User: The target is small ribosomal subunit protein uS8: MTGNDPFANALSALNNAESVGHLEQTVSPASNEIGSVLEVFYDRGYIDGFSFVDDGKAGEFEVELKGAINECGPVKPRYSAGADEFEKWEKRFLPARDYGTLVVTTSHGIMSHYEAREQGVGGQVIAYVY

The starting binder is a nanobody: QVQLQESGGGLVQPGGSLRLSCAASGYTSKFFILNWVRQAPGEGREWVSGIFVSDGSTYYADSVKGRFTIARDNVKNTLYLLMDSLKSDDTAVYYCARNFILDDIDDDGAYWGQGTQVTVSS

How does it sit on the target?

Reply: From CDR3, Phe100 lies against target Asn32, Gly35, Ser36, Glu39, Phe50 and Phe61. Binder Ile101 and Leu102 touch target Phe52, and binder Arg98 forms a salt bridge with target Glu39. From CDR1, Phe31 rests on target Tyr42, Gly49 and Phe50, while Ser29 hydrogen-bonds to target Glu39.

Numbering is sequential along each chain, with no antibody scheme. All structures and outcomes here are computed, not measured.

User: Does valine in place of binder Ile101 leave binding unchanged?

Reply: No, predicted binding goes up. Valine keeps isoleucine's contacts with target Ala30, Ser31 and Phe52, and adds packing and a backbone hydrogen bond to Asn32. The shorter side chain may let CDR3 settle closer. This variant becomes the best design so far, which is always the base and comparison for new mutations.

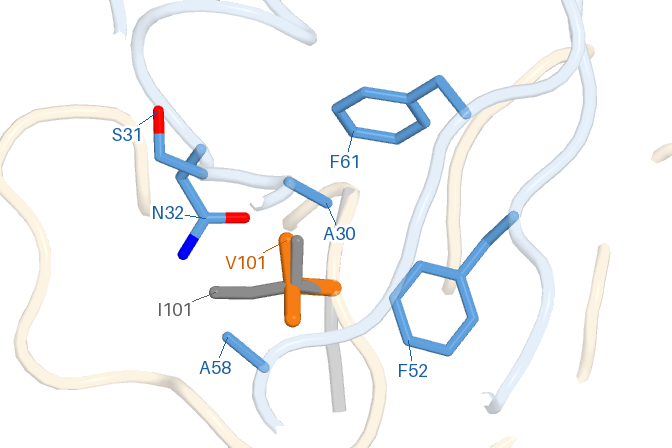
Valine (orange) in place of Ile101 (gray), with target residues including Ala30, Ser31, Asn32 and Phe52 in blue. The close-ups each come from a single predicted structure, whose polar contacts are dashed; only those that persist from model to model count as bonds in the text.

User: Can aspartate in place of Phe100 be regarded as beneficial?

Reply: No, it is predicted to be highly detrimental. The ring spans the target helix at Gly35, Ser36 and Glu39 and the strand residues Phe50 and Phe61. With aspartate, the binder cannot be placed reliably. A short acid probably suits neither the aromatic surface nor the neighboring glutamate.

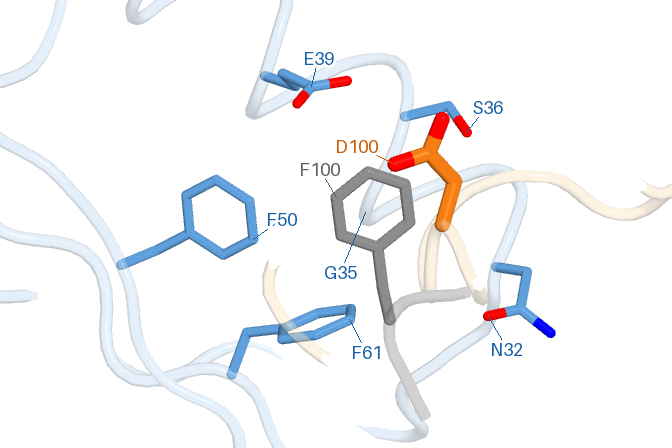
Aspartate in place of Phe100, laid onto the earlier pose beside target Glu39, Phe50 and Phe61.

User: Evaluate tryptophan in place of Phe100: better binder, worse binder, or equivalent?

Reply: A worse binder, by prediction. Tryptophan reaches the same target residues and adds a hydrogen bond to Ser36, but binder Asn99 loses contact with target Asn32. The larger ring may fit less comfortably despite the extra bond.

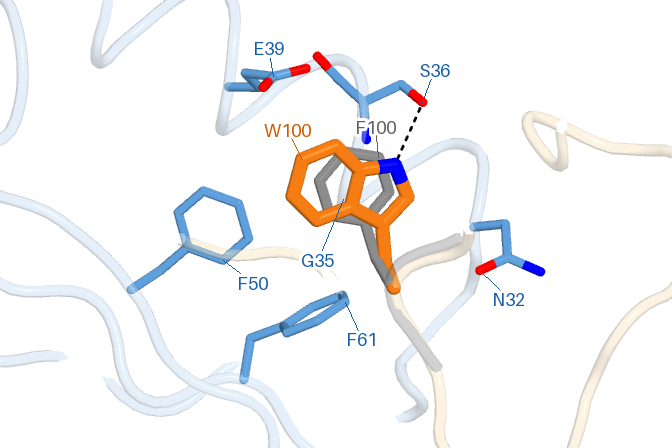
Tryptophan in place of Phe100, with target Asn32, Ser36, Phe50 and Phe61.

User: Does threonine in place of Phe31 leave binding unchanged?

Reply: No, computed binding drops sharply. Threonine touches target Phe50 and hydrogen-bonds to its backbone, but gives up the ring's contacts with Tyr42 and Gly49. A polar bond apparently cannot replace that broad packing by CDR1.

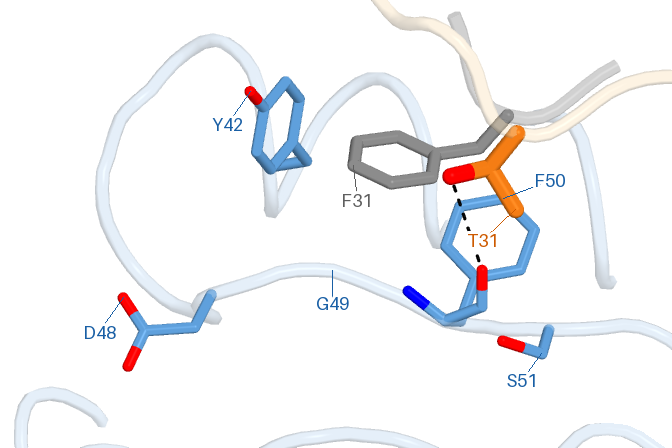
Threonine in place of Phe31, with target Tyr42, Gly49 and Phe50.

User: Is valine in place of Leu102 beneficial for engaging the target?

Reply: No, it is modelled as detrimental. Both side chains touch target Phe52 from CDR3, and the variant even gains packing elsewhere, so the contacts do not explain the loss. Leucine stays.

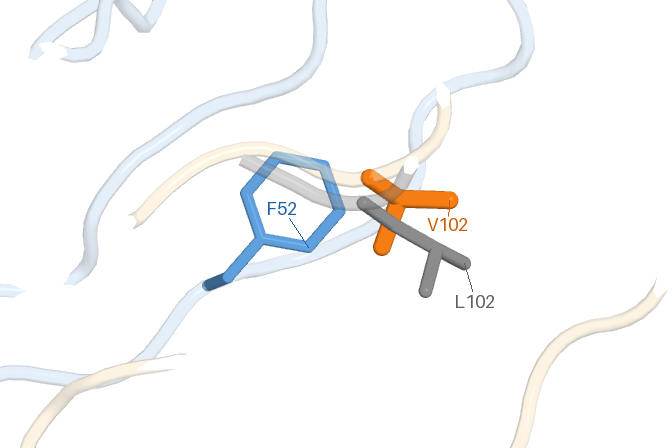
Valine in place of Leu102, with target Phe52.

User: Evaluate threonine in place of Asn99, asparagine in place of Asp104 and valine in place of Ala110 together: better, worse, or equivalent?

Reply: A better binder in the predictions, and all three carry forward. These CDR3 positions gather around target Asn32. Val110 packs against it where alanine only grazes it, Asn104 keeps the backbone hydrogen bond, and Thr99 touches it less than asparagine does. Added packing or less negative charge may help, but no single mutation can take the credit.

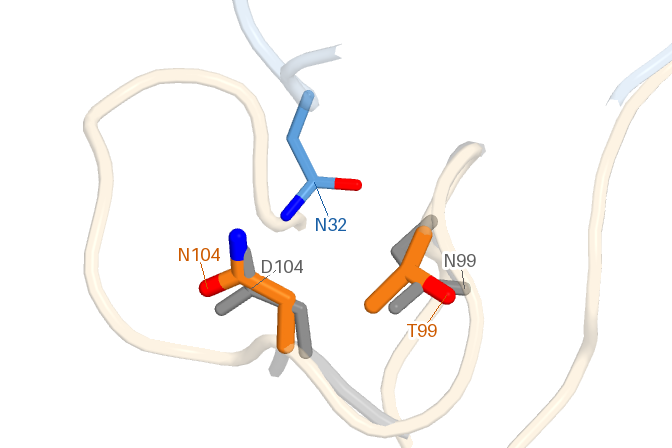
Asparagine in place of Asp104 and threonine in place of Asn99, with target Asn32.

User: Does alanine in place of binder Phe32 leave binding unchanged?

Reply: No, predicted binding rises, and alanine is kept. The ring only brushes target Glu39, and alanine makes no lasting contact. Elsewhere, binder Tyr27 and Lys30 gain hydrogen bonds to target Glu39 and Tyr42, respectively, while losses include the salt bridge from binder Arg98. Removing bulk may let CDR1 settle differently.

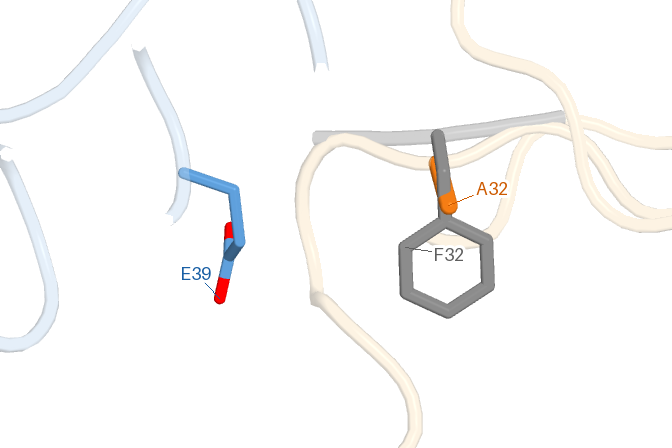
Alanine in place of binder Phe32, with target Glu39.

User: Can serine in place of Thr99, with arginine in place of Phe100, be regarded as beneficial?

Reply: No, the pair is computed to be severely detrimental. Arginine forms a salt bridge with target Glu39 but loses the ring's packing on Ser36, Phe50 and Phe61, while serine loosens contact with target Asn32. Lost aromatic packing is the likely cause, though the mutations are not separated.

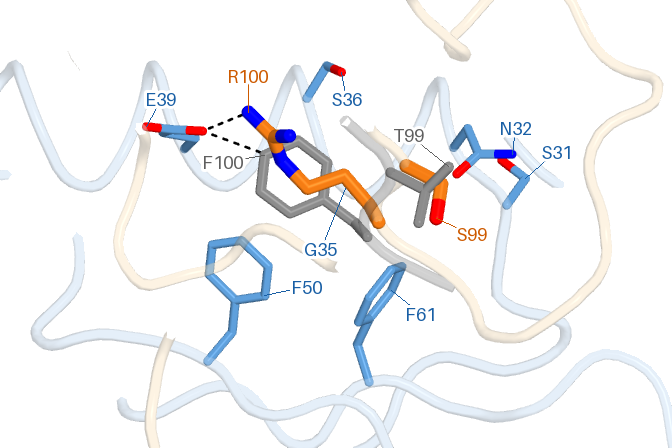
Arginine in place of Phe100 and serine in place of Thr99, with target Asn32, Glu39, Phe50 and Phe61.

User: Is the binder better, worse or equivalent with histidine in place of Thr99?

Reply: Worse, as modelled. Histidine still touches target Asn32, but binder Val101 and Asp107 stop packing there, and Asn104 loses its backbone hydrogen bond. The ring may crowd its CDR3 neighbors, and threonine stays.

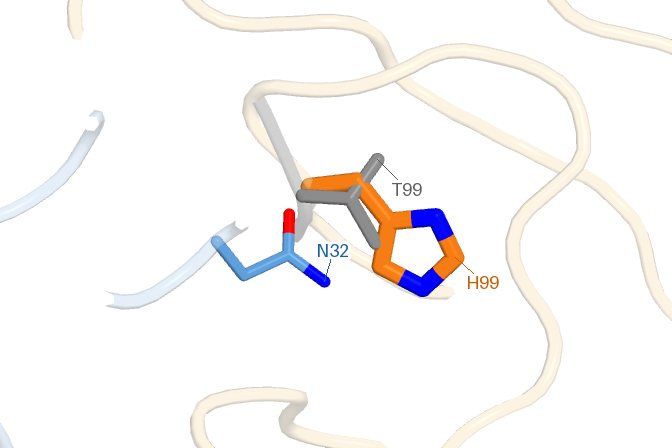
Histidine in place of Thr99, with target Asn32.

User: Does valine in place of Phe100 leave binding unchanged?

Reply: No, predicted binding falls steeply. Valine reaches target Asn32 and Gly35 but not Ser36, Glu39, Phe50 or Phe61. Being hydrophobic seems insufficient without the ring's reach.

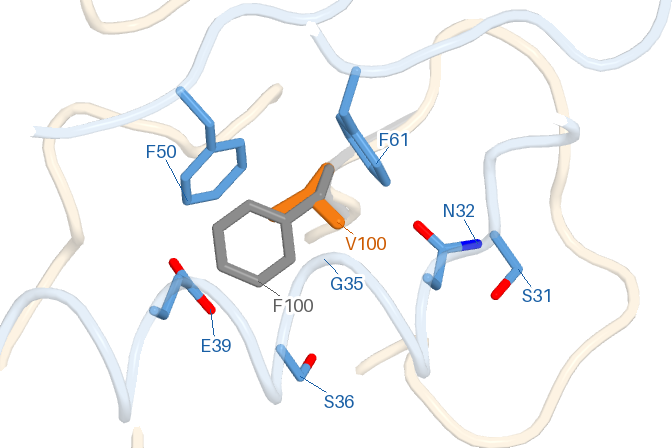
Valine in place of Phe100, with target Asn32, Gly35, Phe50 and Phe61.

User: Can threonine in place of Lys30 be considered beneficial?

Reply: No, it is predicted to be inconsequential, and lysine stays. Lysine packs against and hydrogen-bonds to target Tyr42, whereas threonine has no stable contact. That CDR1 interaction appears dispensable.

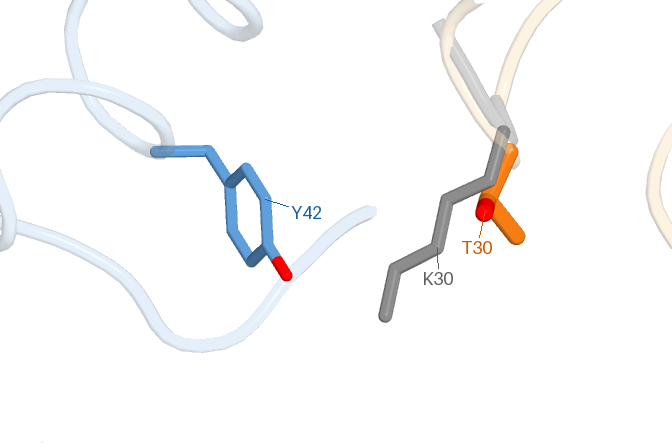
Threonine in place of Lys30, with target Tyr42.

User: Evaluate phenylalanine in place of Tyr27: better, worse, or equivalent?

Reply: About equivalent in computed binding, so tyrosine remains. Without the hydroxyl, this CDR1 residue loses its hydrogen bond to target Glu39 and hardly touches it. Water may satisfy the glutamate nearly as well.

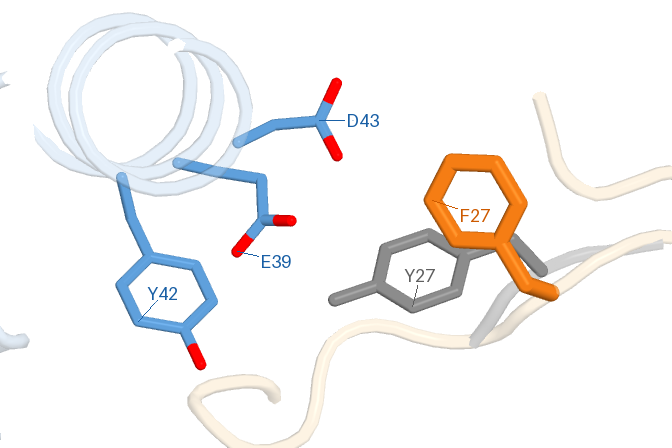
Phenylalanine in place of Tyr27, with target Glu39, Tyr42 and Asp43.

User: Do glycine in place of Ser54 and glycine in place of Asp103 leave binding unchanged?

Reply: No, modelled binding goes up, and both join the best design so far. Neither position, in CDR2 and CDR3 respectively, holds a target contact before or after. Elsewhere, binder Gln1 gains packing on target Met111, and binder Arg98 and Asp107 gain hydrogen bonds to target Ser36 and Asn32, respectively. Backbone freedom or charge removal may act indirectly, with each mutation's share unknown.

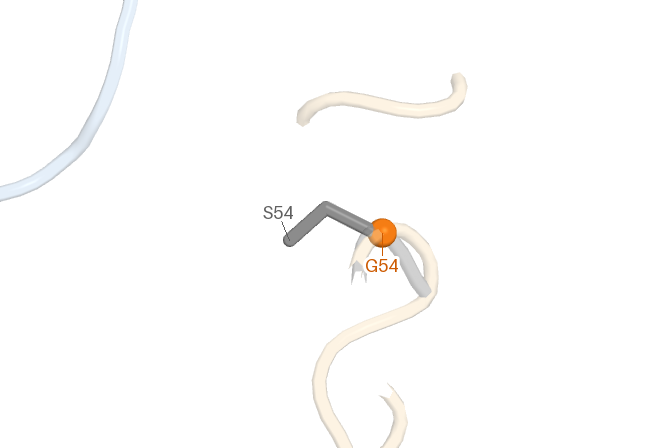
Glycine in place of Ser54, with no target residue near enough to draw.

User: Is tryptophan in place of Phe31, with asparagine in place of Val110, beneficial?

Reply: No, the predicted effect is strongly detrimental. Tryptophan retains target Tyr42, Gly49 and Phe50 and adds a hydrogen bond to the Phe50 backbone, while asparagine still touches target Asn32. However, binder Gln1 loses target Ile110 and Met111, and binder Arg98 loses target Ser36. Extra bulk or polarity may shift the binder; either mutation could be responsible.

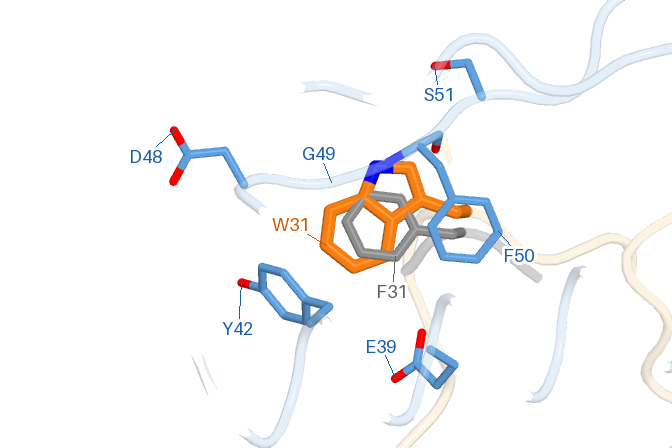
Tryptophan in place of Phe31, with target Tyr42, Gly49 and Phe50.

User: Evaluate glutamine in place of Phe100 with asparagine in place of Tyr111: better, worse, or equivalent?

Reply: A far worse binder, by prediction. Glutamine keeps most of the ring's partners and hydrogen-bonds to target Glu39, but asparagine barely reaches target His108 and Gly109, where tyrosine packs. Polar amides probably replace these CDR3 rings poorly, though their effects cannot be separated.

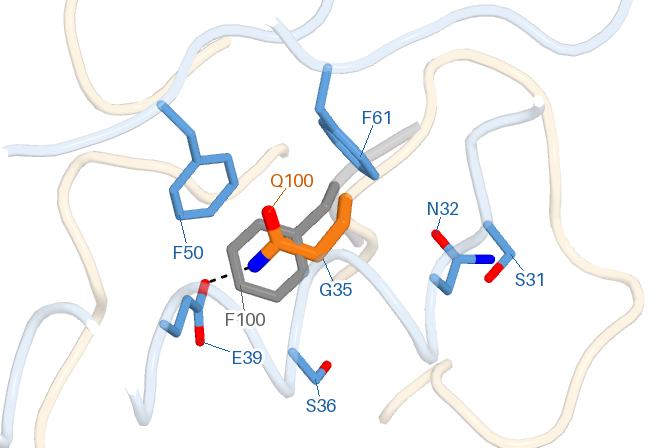
Glutamine in place of Phe100, with target Glu39, Phe50 and Phe61.

User: Is binding unchanged with isoleucine in place of Val101, aspartate in place of Asn104 and proline in place of Asp108?

Reply: No, computed binding goes down. Proline replaces a like-charge encounter with target Glu33 by packing, isoleucine additionally reaches target Phe61, and aspartate keeps the backbone bond to target Asn32. Yet binder Gln1 loses target Met111, and binder Arg98 loses target Ser36. The outcome fits the earlier preference for valine at 101 without isolating it.

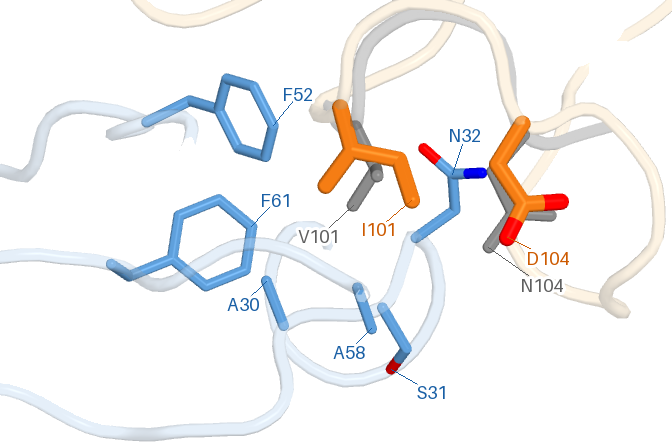
Isoleucine in place of Val101 and aspartate in place of Asn104, with target Asn32, Phe52 and Phe61.

User: Can serine in place of Tyr27 be regarded as beneficial?

Reply: No, it is inconsequential for predicted binding and is not kept. Serine loses tyrosine's hydrogen bond and packing with target Glu39. Together with the phenylalanine variant, this suggests that neither hydroxyl nor ring matters much here.

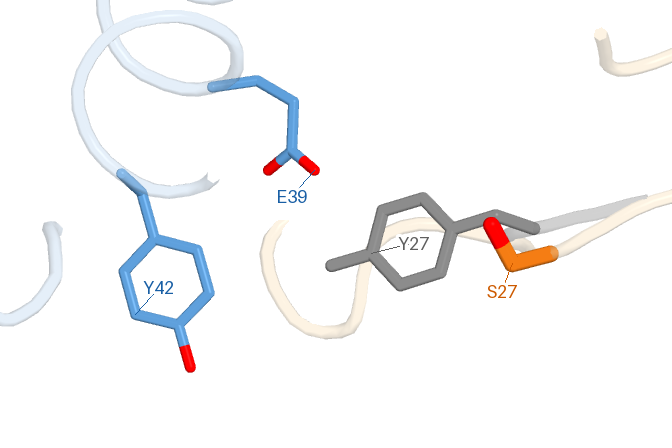
Serine in place of Tyr27, with target Glu39 and Tyr42.

User: Which design ranks highest, and what does this target want?

Reply: The best design overall is: QVQLQESGGGLVQPGGSLRLSCAASGYTSKFAILNWVRQAPGEGREWVSGIFVGDGSTYYADSVKGRFTIARDNVKNTLYLLMDSLKSDDTAVYYCARTFVLGNIDDDGVYWGQGTQVTVSS

It differs from the start by Ala32, Gly54, Thr99, Val101, Gly103, Asn104 and Val110, with far better predicted binding and a confidently modelled interface.

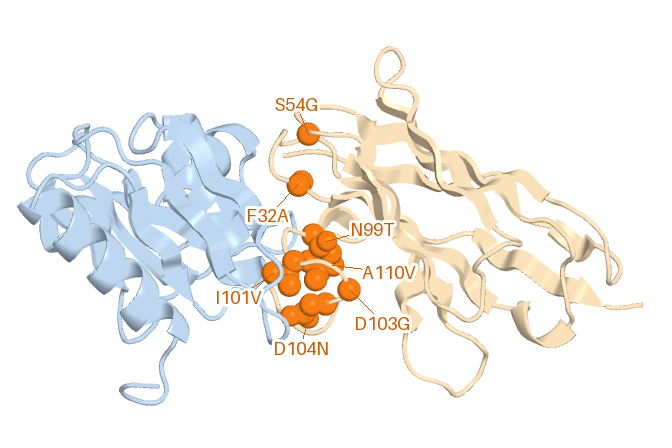
The final complex, with the target pale blue, the binder pale orange and side chains that differ from the start as orange spheres.

The predictions favor phenylalanine at binder position 100, between the target helix and Phe50 and Phe61, and at binder position 31, against target Tyr42, Gly49 and Phe50. Every variant replacing either ring fares worse, even with a new hydrogen bond or salt bridge.

They also favor compact Val101 and longer Leu102 against target Phe52, and a CDR3 that wraps target Asn32 with backbone hydrogen bonds and modest side chains, with Thr99, Asn104 and Val110 supported as a set. Away from direct contact, they prefer small residues: alanine at binder position 32, and glycines at 54 and 103 as a pair. Binder positions 27 and 30 tolerate losing their hydrogen bonds.

They disfavor histidine's bulk at binder position 99, a larger ring or a small or charged side chain at 100, and trading either central phenylalanine's packing for a polar bond.